A minibinder for archaeal translation initiation factor 5A

The target is translation initiation factor 5A from Archaea: MVLKWVMSTKYVEAGELKEGSYVVIDGEPCRVVEIEKSKTGKHGSAKARIVAVGVFDGGKRTLSLPVDAQVEVPIIEKFTAQILSVSGDVIQLMDMRDYKTIEVPMKYVEEEAKGRLAPGAEVEVWQILDRYKIIRVK

The starting minibinder is: SREEIRRQIQGLKNNLRFFERKYRELQARREEHGPTEVELRAERNLARAIELIKRDIKRLEEELAQ

Backbone model:
Amino acid sequence: MVLKWVMSTKYVEAGELKEGSYVVIDGEPCRVVEIEKSKTGKHGSAKARIVAVGVFDGGKRTLSLPVDAQVEVPIIEKFTAQILSVSGDVIQLMDMRDYKTIEVPMKYVEEEAKGRLAPGAEVEVWQILDRYKIIRVK
Amino acid sequence: SREEIRRQIQGLKNNLRFFERKYRELQARREEHGPTEVELRAERNLARAIELIKRDIKRLEEELAQ
Repeated sequence: MVLKWVMSTKYVEAGELKEGSYVVIDGEPCRVVEIEKSKTGKHGSAKARIVAVGVFDGGKRTLSLPVDAQVEVPIIEKFTAQILSVSGDVIQLMDMRDYKTIEVPMKYVEEEAKGRLAPGAEVEVWQILDRYKIIRVK
Repeated sequence: SREEIRRQIQGLKNNLRFFERKYRELQARREEHGPTEVELRAERNLARAIELIKRDIKRLEEELAQ
């Protein structure tokens, strides 16, 4: 029994985040859409107010924490896949790296890509915390 | 539309040719050397996917004939 070691997240300081960064909030990977850094009056410590949107659920989340606080950042793996089928609300893909078949629900397809899904097309896919999202049709 | 189905079939056929070539390459490597676990998994994955692609092409060609 050999367990494969896979890192799914890393830690950074909140002050290192910027708009377009990714952060894990309550176990959900999110994209930072707004970050405001300000000095508090109490001890001169800086704080960050972060507004982020869930990559998979679109839910808005807000964090307020010191700039030196540790936050989780997801490791995003990007790869090319081919569409094998579009059936109901599920897309079957082949990962072009190892030819493994993956299923992706339609709700995890970027809106821009939804009208362009067709068997035989190649797509950019992101893997984040063991879930897959179709980003665009190449 | 019928044009859309034809385009889908052509895309699948193009990729089928590519994947069948990769499958044959893996088989030749296995016959020349002892296979690795990675190579065995890739060969199995390709065989499965090739079968699925062929089935989808057949289904779409049948739709075109209606």

All structures and outcomes described here are computed predictions, with no laboratory measurement of affinity behind them.

The first step changes the binder's L to Q at position 46, in helix 2, where leucine rests against the target's Y99. Predicted affinity is lower, and the starting sequence remains the working design, on which each step builds until a variant outranks it. The variant cannot be placed reliably on the target. A polar amide is probably a poorer partner for the tyrosine ring than leucine is.

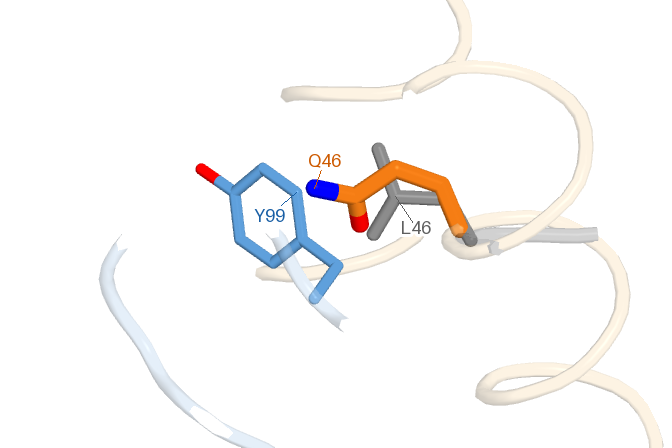
L to Q at position 46 on the earlier pose, near target Y99, with the old side chain gray, the new one orange and the target blue. Each close-up shows one of several predicted models, with close polar atoms joined by dashes; the text follows the consensus of the predictions, so the two can differ.

Next come N to F at position 15 and K to W at position 22, both in helix 1. The asparagine hydrogen-bonds to target Q82 and the G120 backbone, while the lysine lies against target Y99. The ranking is essentially unchanged. In a shifted pose, the phenylalanine meets target A118, P119 and G120, and the tryptophan spans Q82, M94, M96 and Y99. The added packing may merely offset the lost hydrogen bonds and the contacts that binder F19 gives up with target M94 and M96. Neither change is kept.

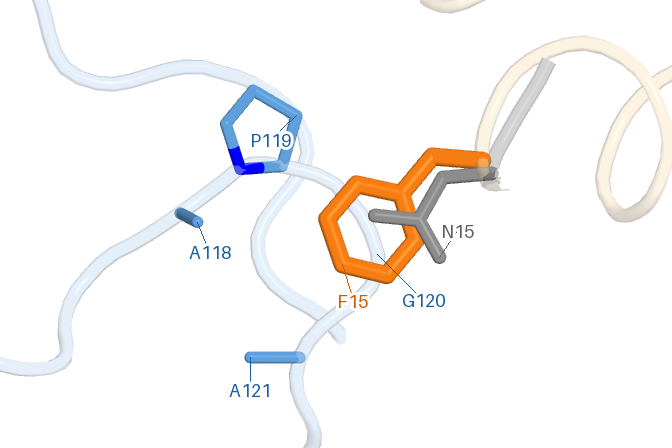
N to F at position 15, with the old binder on the new pose, near target A118, P119, G120 and A121.

Changing F to W at position 18 enlarges a helix 1 ring that touches target M96. This variant underperforms in silico and has no dependable pose. The larger indole may fit poorly in the available space.

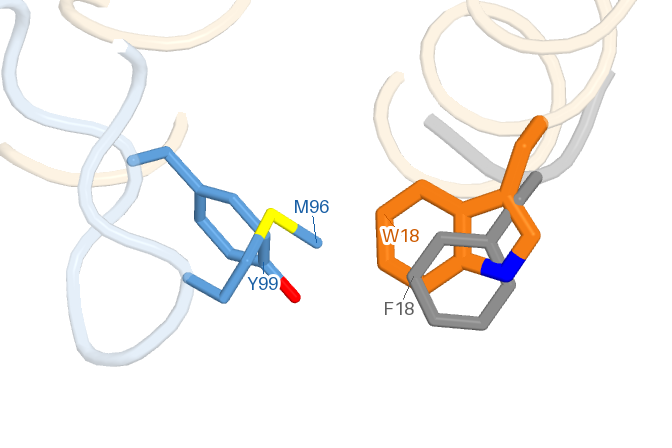
F to W at position 18, near target M96 and Y99.

Earlier in helix 1, Q to S at position 8 shortens a side chain that lies against target P119. The variant ranks higher and becomes the working design. Serine touches the same proline, so the contacts alone do not explain the gain, though a smaller side chain may be easier to accommodate.

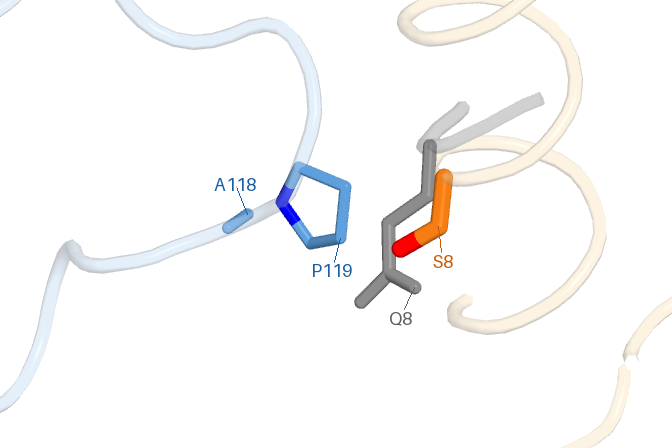
Q to S at position 8, near target A118 and P119.

The following step pairs S to W at position 8, beside target P119, with N to Y at position 45. This helix 2 asparagine hydrogen-bonds to the backbone of target D98 and touches Y99 and K100. Predicted affinity is far lower, and no convincing complex emerges. Either ring could crowd its site, and tyrosine is unlikely to reproduce the asparagine's hydrogen bond.

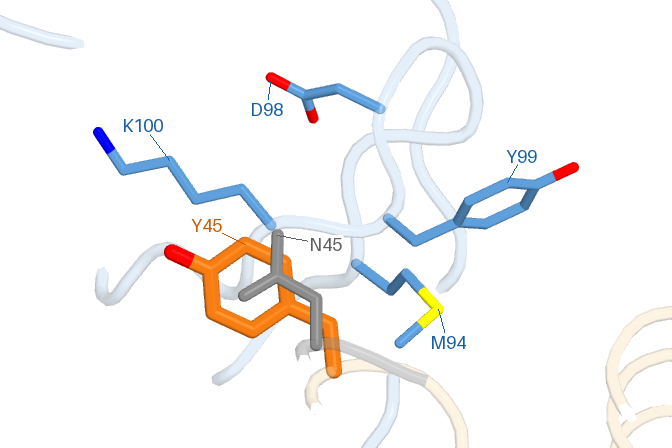
N to Y at position 45, near target M94, D98, Y99 and K100.

N to D at position 45 alters the same partner of target D98, while I to V at position 53 trims a helix 2 contact with target L84. The pair is predicted to be very harmful, and its pose is uncertain. Aspartate cannot donate a hydrogen bond as asparagine can, and it brings negative charge toward D98, while valine may fall short of L84. Their effects cannot be separated.

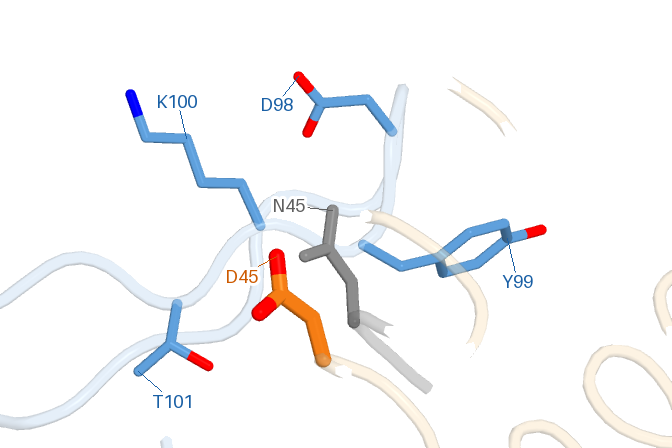
N to D at position 45, near target D98, Y99, K100 and T101.

F to Y at position 19 is then combined with D to F at position 56. The old helix 1 ring sits against target Q82, M94 and M96, and the helix 2 aspartate only grazes target L84 and S85. The pair is expected to enhance affinity, and both changes enter the working design. Binder Y19 hydrogen-bonds to target Q82 and touches M94 and Y99, while binder F56 covers target L84, S85 and Q92. Elsewhere, binder S8 gains a hydrogen bond to the target's P119 backbone, and binder F18 leaves target M96. The new hydroxyl and the nonpolar cover for L84 could both contribute.

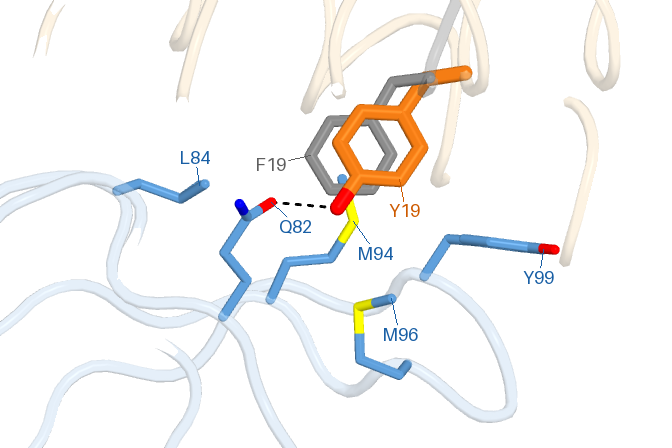
F to Y at position 19, near target Q82, L84, M94, M96 and Y99.

In helix 2, L to V at position 52 shortens a residue in light contact with target T101. The result ranks lower. Valine only brushes target L84, and binder F56 loses its contact with target Q92, suggesting that leucine helps position the ring a helical turn away.

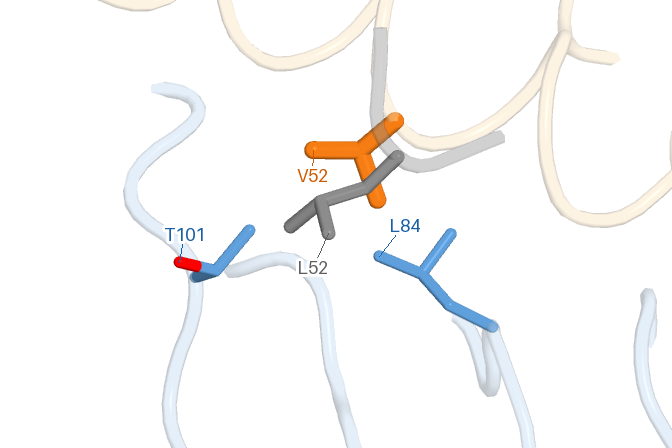
L to V at position 52, near target L84 and T101.

N to Y at position 45 returns, now with L to I at position 46. Both old residues touch target Y99, and the asparagine also engages the D98 backbone and K100. The variant underperforms severely in silico, with no trustworthy pose. Loss of the backbone hydrogen bond and altered branching beside Y99 are both plausible causes.

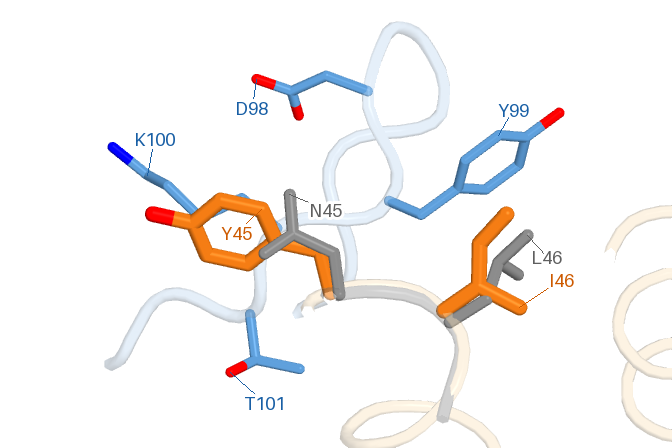
N to Y at position 45 and L to I at position 46 on the earlier pose, near target D98, Y99, K100 and T101.

Another step makes S to E at position 8 and K to F at position 22. The serine bonds to the target's P119 backbone, and the lysine now only skims target Y99. Together the changes are expected to reduce affinity. The binder adopts a different pose, with the glutamate making no lasting contact and the phenylalanine against target L84 and S85. The new ring may favor a competing, poorer arrangement.

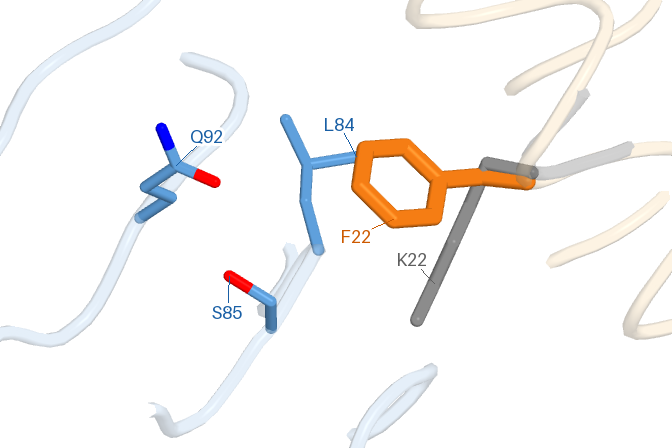
K to F at position 22, with the old binder on the new pose, near target L84, S85 and Q92.

S to N at position 8 and Y to F at position 19 replace the residues that hydrogen-bond to target P119 and Q82, respectively. Predicted affinity is lower. Asparagine still touches P119, and phenylalanine meets Q82, M94, M96 and Y99, but those hydrogen bonds disappear, as does the contact between binder F56 and target Q92. Packing alone apparently does not make up the loss.

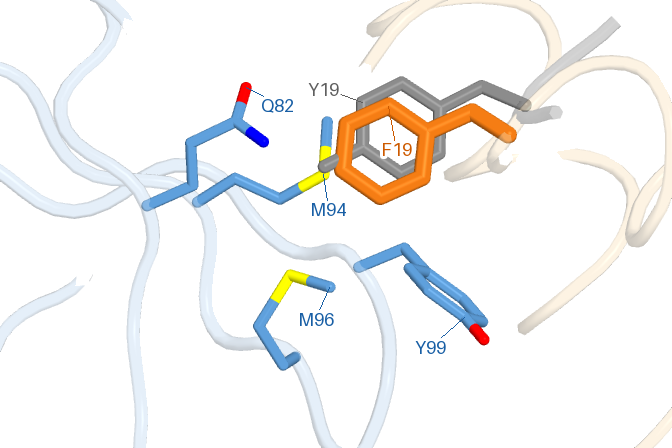
Y to F at position 19, near target Q82, M94, M96 and Y99.

L to F at position 46 exchanges the leucine beside target Y99 for an aromatic residue. The variant ranks far lower, and its placement is unresolved. Since phenylalanine is also hydrophobic, size and shape seem to matter here.

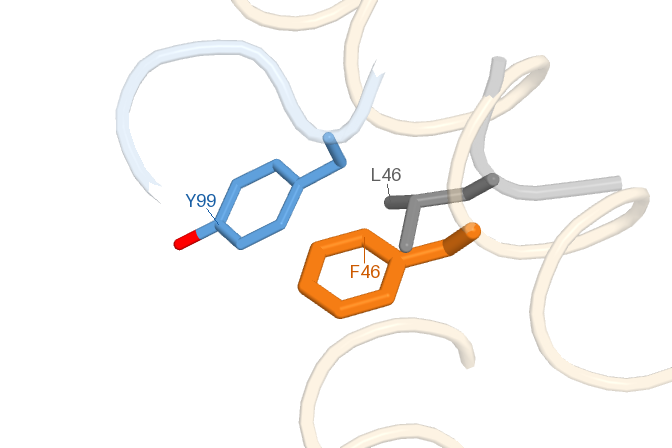
L to F at position 46, near target Y99.

E to Q at position 20 and R to L at position 29 remove charges from helix 1 residues that make no persistent target contact. The pair is predicted to be harmless but offers no gain, and it is not kept. The new residues also stay clear of the target, which probably explains the indifference.

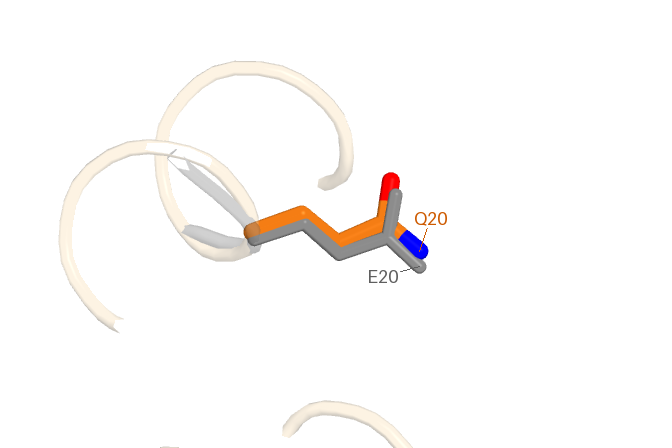
E to Q at position 20, with no target residue close enough to show.

L to Y at position 52 places a ring where leucine lightly touches target T101. This is expected to reduce affinity sharply, and no reliable complex forms in the model. Taken with the valine result, it suggests a space suited to leucine's intermediate size.

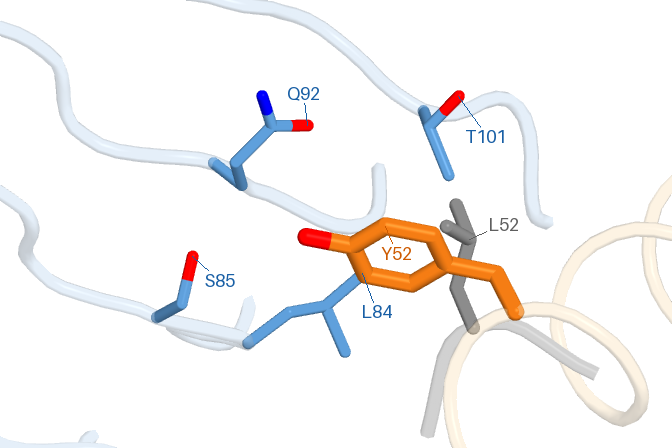
L to Y at position 52, near target L84, S85, Q92 and T101.

L to Y at position 46 again replaces the leucine resting on target Y99. Predicted affinity is much lower, with no well-defined pose. Tyrosine probably shares phenylalanine's problem of bulk, which a hydroxyl does nothing to relieve.

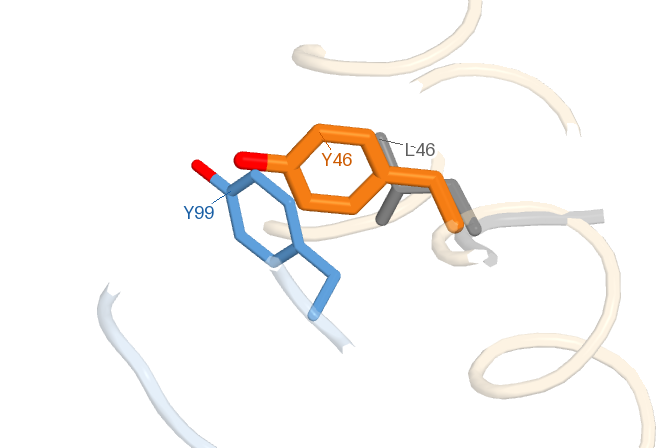
L to Y at position 46 on the earlier pose, near target Y99.

S to L at position 8 puts a hydrocarbon in place of the serine bonded to the target's P119 backbone. The change is predicted to be strongly harmful and leaves the binder's position in doubt. A branched, nonpolar side chain may fit poorly so near the target backbone.

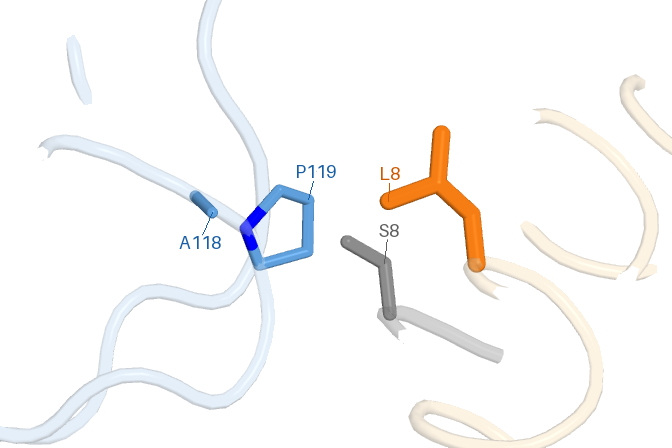
S to L at position 8, near target A118 and P119.

S to N at position 8, facing target P119, is next paired with G to A at position 11, a helix 1 residue that scarcely reaches target Q82. The variant ranks about level with the working design, which is retained. Asparagine touches P119 without the hydrogen bond, and alanine grazes target P119 and G120. Asparagine thus seems tolerable, pointing to the removal of binder Y19 as the likelier cause of the earlier paired loss, unless alanine compensates here.

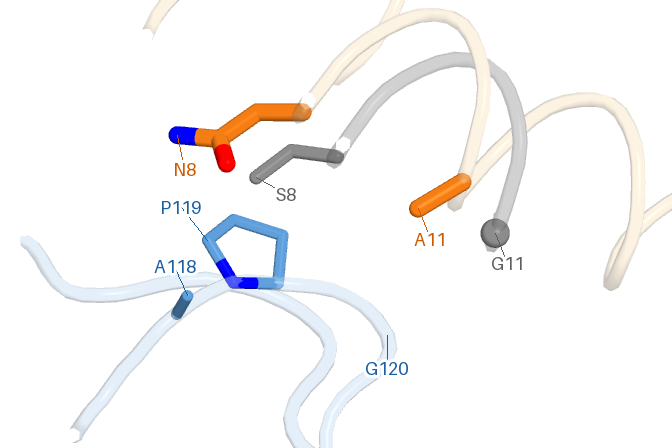
S to N at position 8 and G to A at position 11, near target A118, P119 and G120.

N to I at position 15 replaces an amide that touches and hydrogen-bonds to target Q82. The variant outperforms the working design in silico by a wide margin and is adopted. Isoleucine fits against target Q82 and G120, binder A42 now reaches target Y99, and binder S8 loses its hydrogen bond to target P119. Close nonpolar packing may be worth more here than a polar contact that must compete with water.

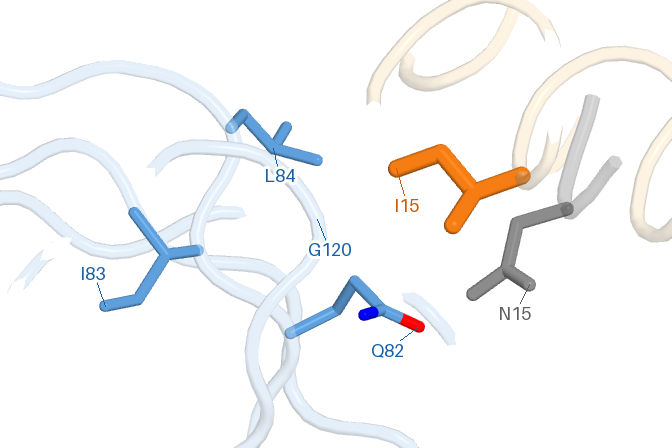
N to I at position 15, near target Q82, I83, L84 and G120.

The best design carries Q to S at position 8, N to I at position 15, F to Y at position 19 and D to F at position 56. It ranks far higher than the start, and its interface is predicted with confidence.

Its sequence is: SREEIRRSIQGLKNILRFYERKYRELQARREEHGPTEVELRAERNLARAIELIKRFIKRLEEELAQ

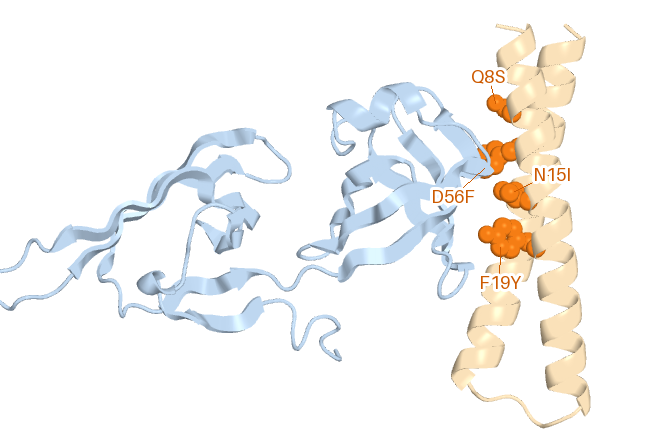
The final complex, with the target pale blue, the binder pale orange and the changed side chains as orange spheres.

The predictions favor a binder that lays both helices across the target strands bearing Q82, L84 and M94 and reaches the loops at Y99 and P119. On binder helix 1, they favor a small polar residue at position 8 beside target P119, although its hydrogen bond appears dispensable, and isoleucine at position 15 against target Q82 and G120. Tyrosine at position 19, bonding to target Q82, is favored together with phenylalanine at position 56 of helix 2, over target L84, S85 and Q92.

Elsewhere on helix 2, the predictions favor leucine at positions 46 and 52, against target Y99 and T101. Asparagine at position 45 seems worth keeping for its bond to the target's D98 backbone, though it is only ever replaced alongside another change. Binder L12, K22, A42, A49 and I53 complete the modelled packing. The changes to avoid are aromatic rings or glutamine at position 46, tyrosine or valine at 52, leucine at 8 and tryptophan at 18. On the weaker evidence of paired changes, tyrosine or aspartate at 45 and tryptophan or glutamate at 8 are also disfavored.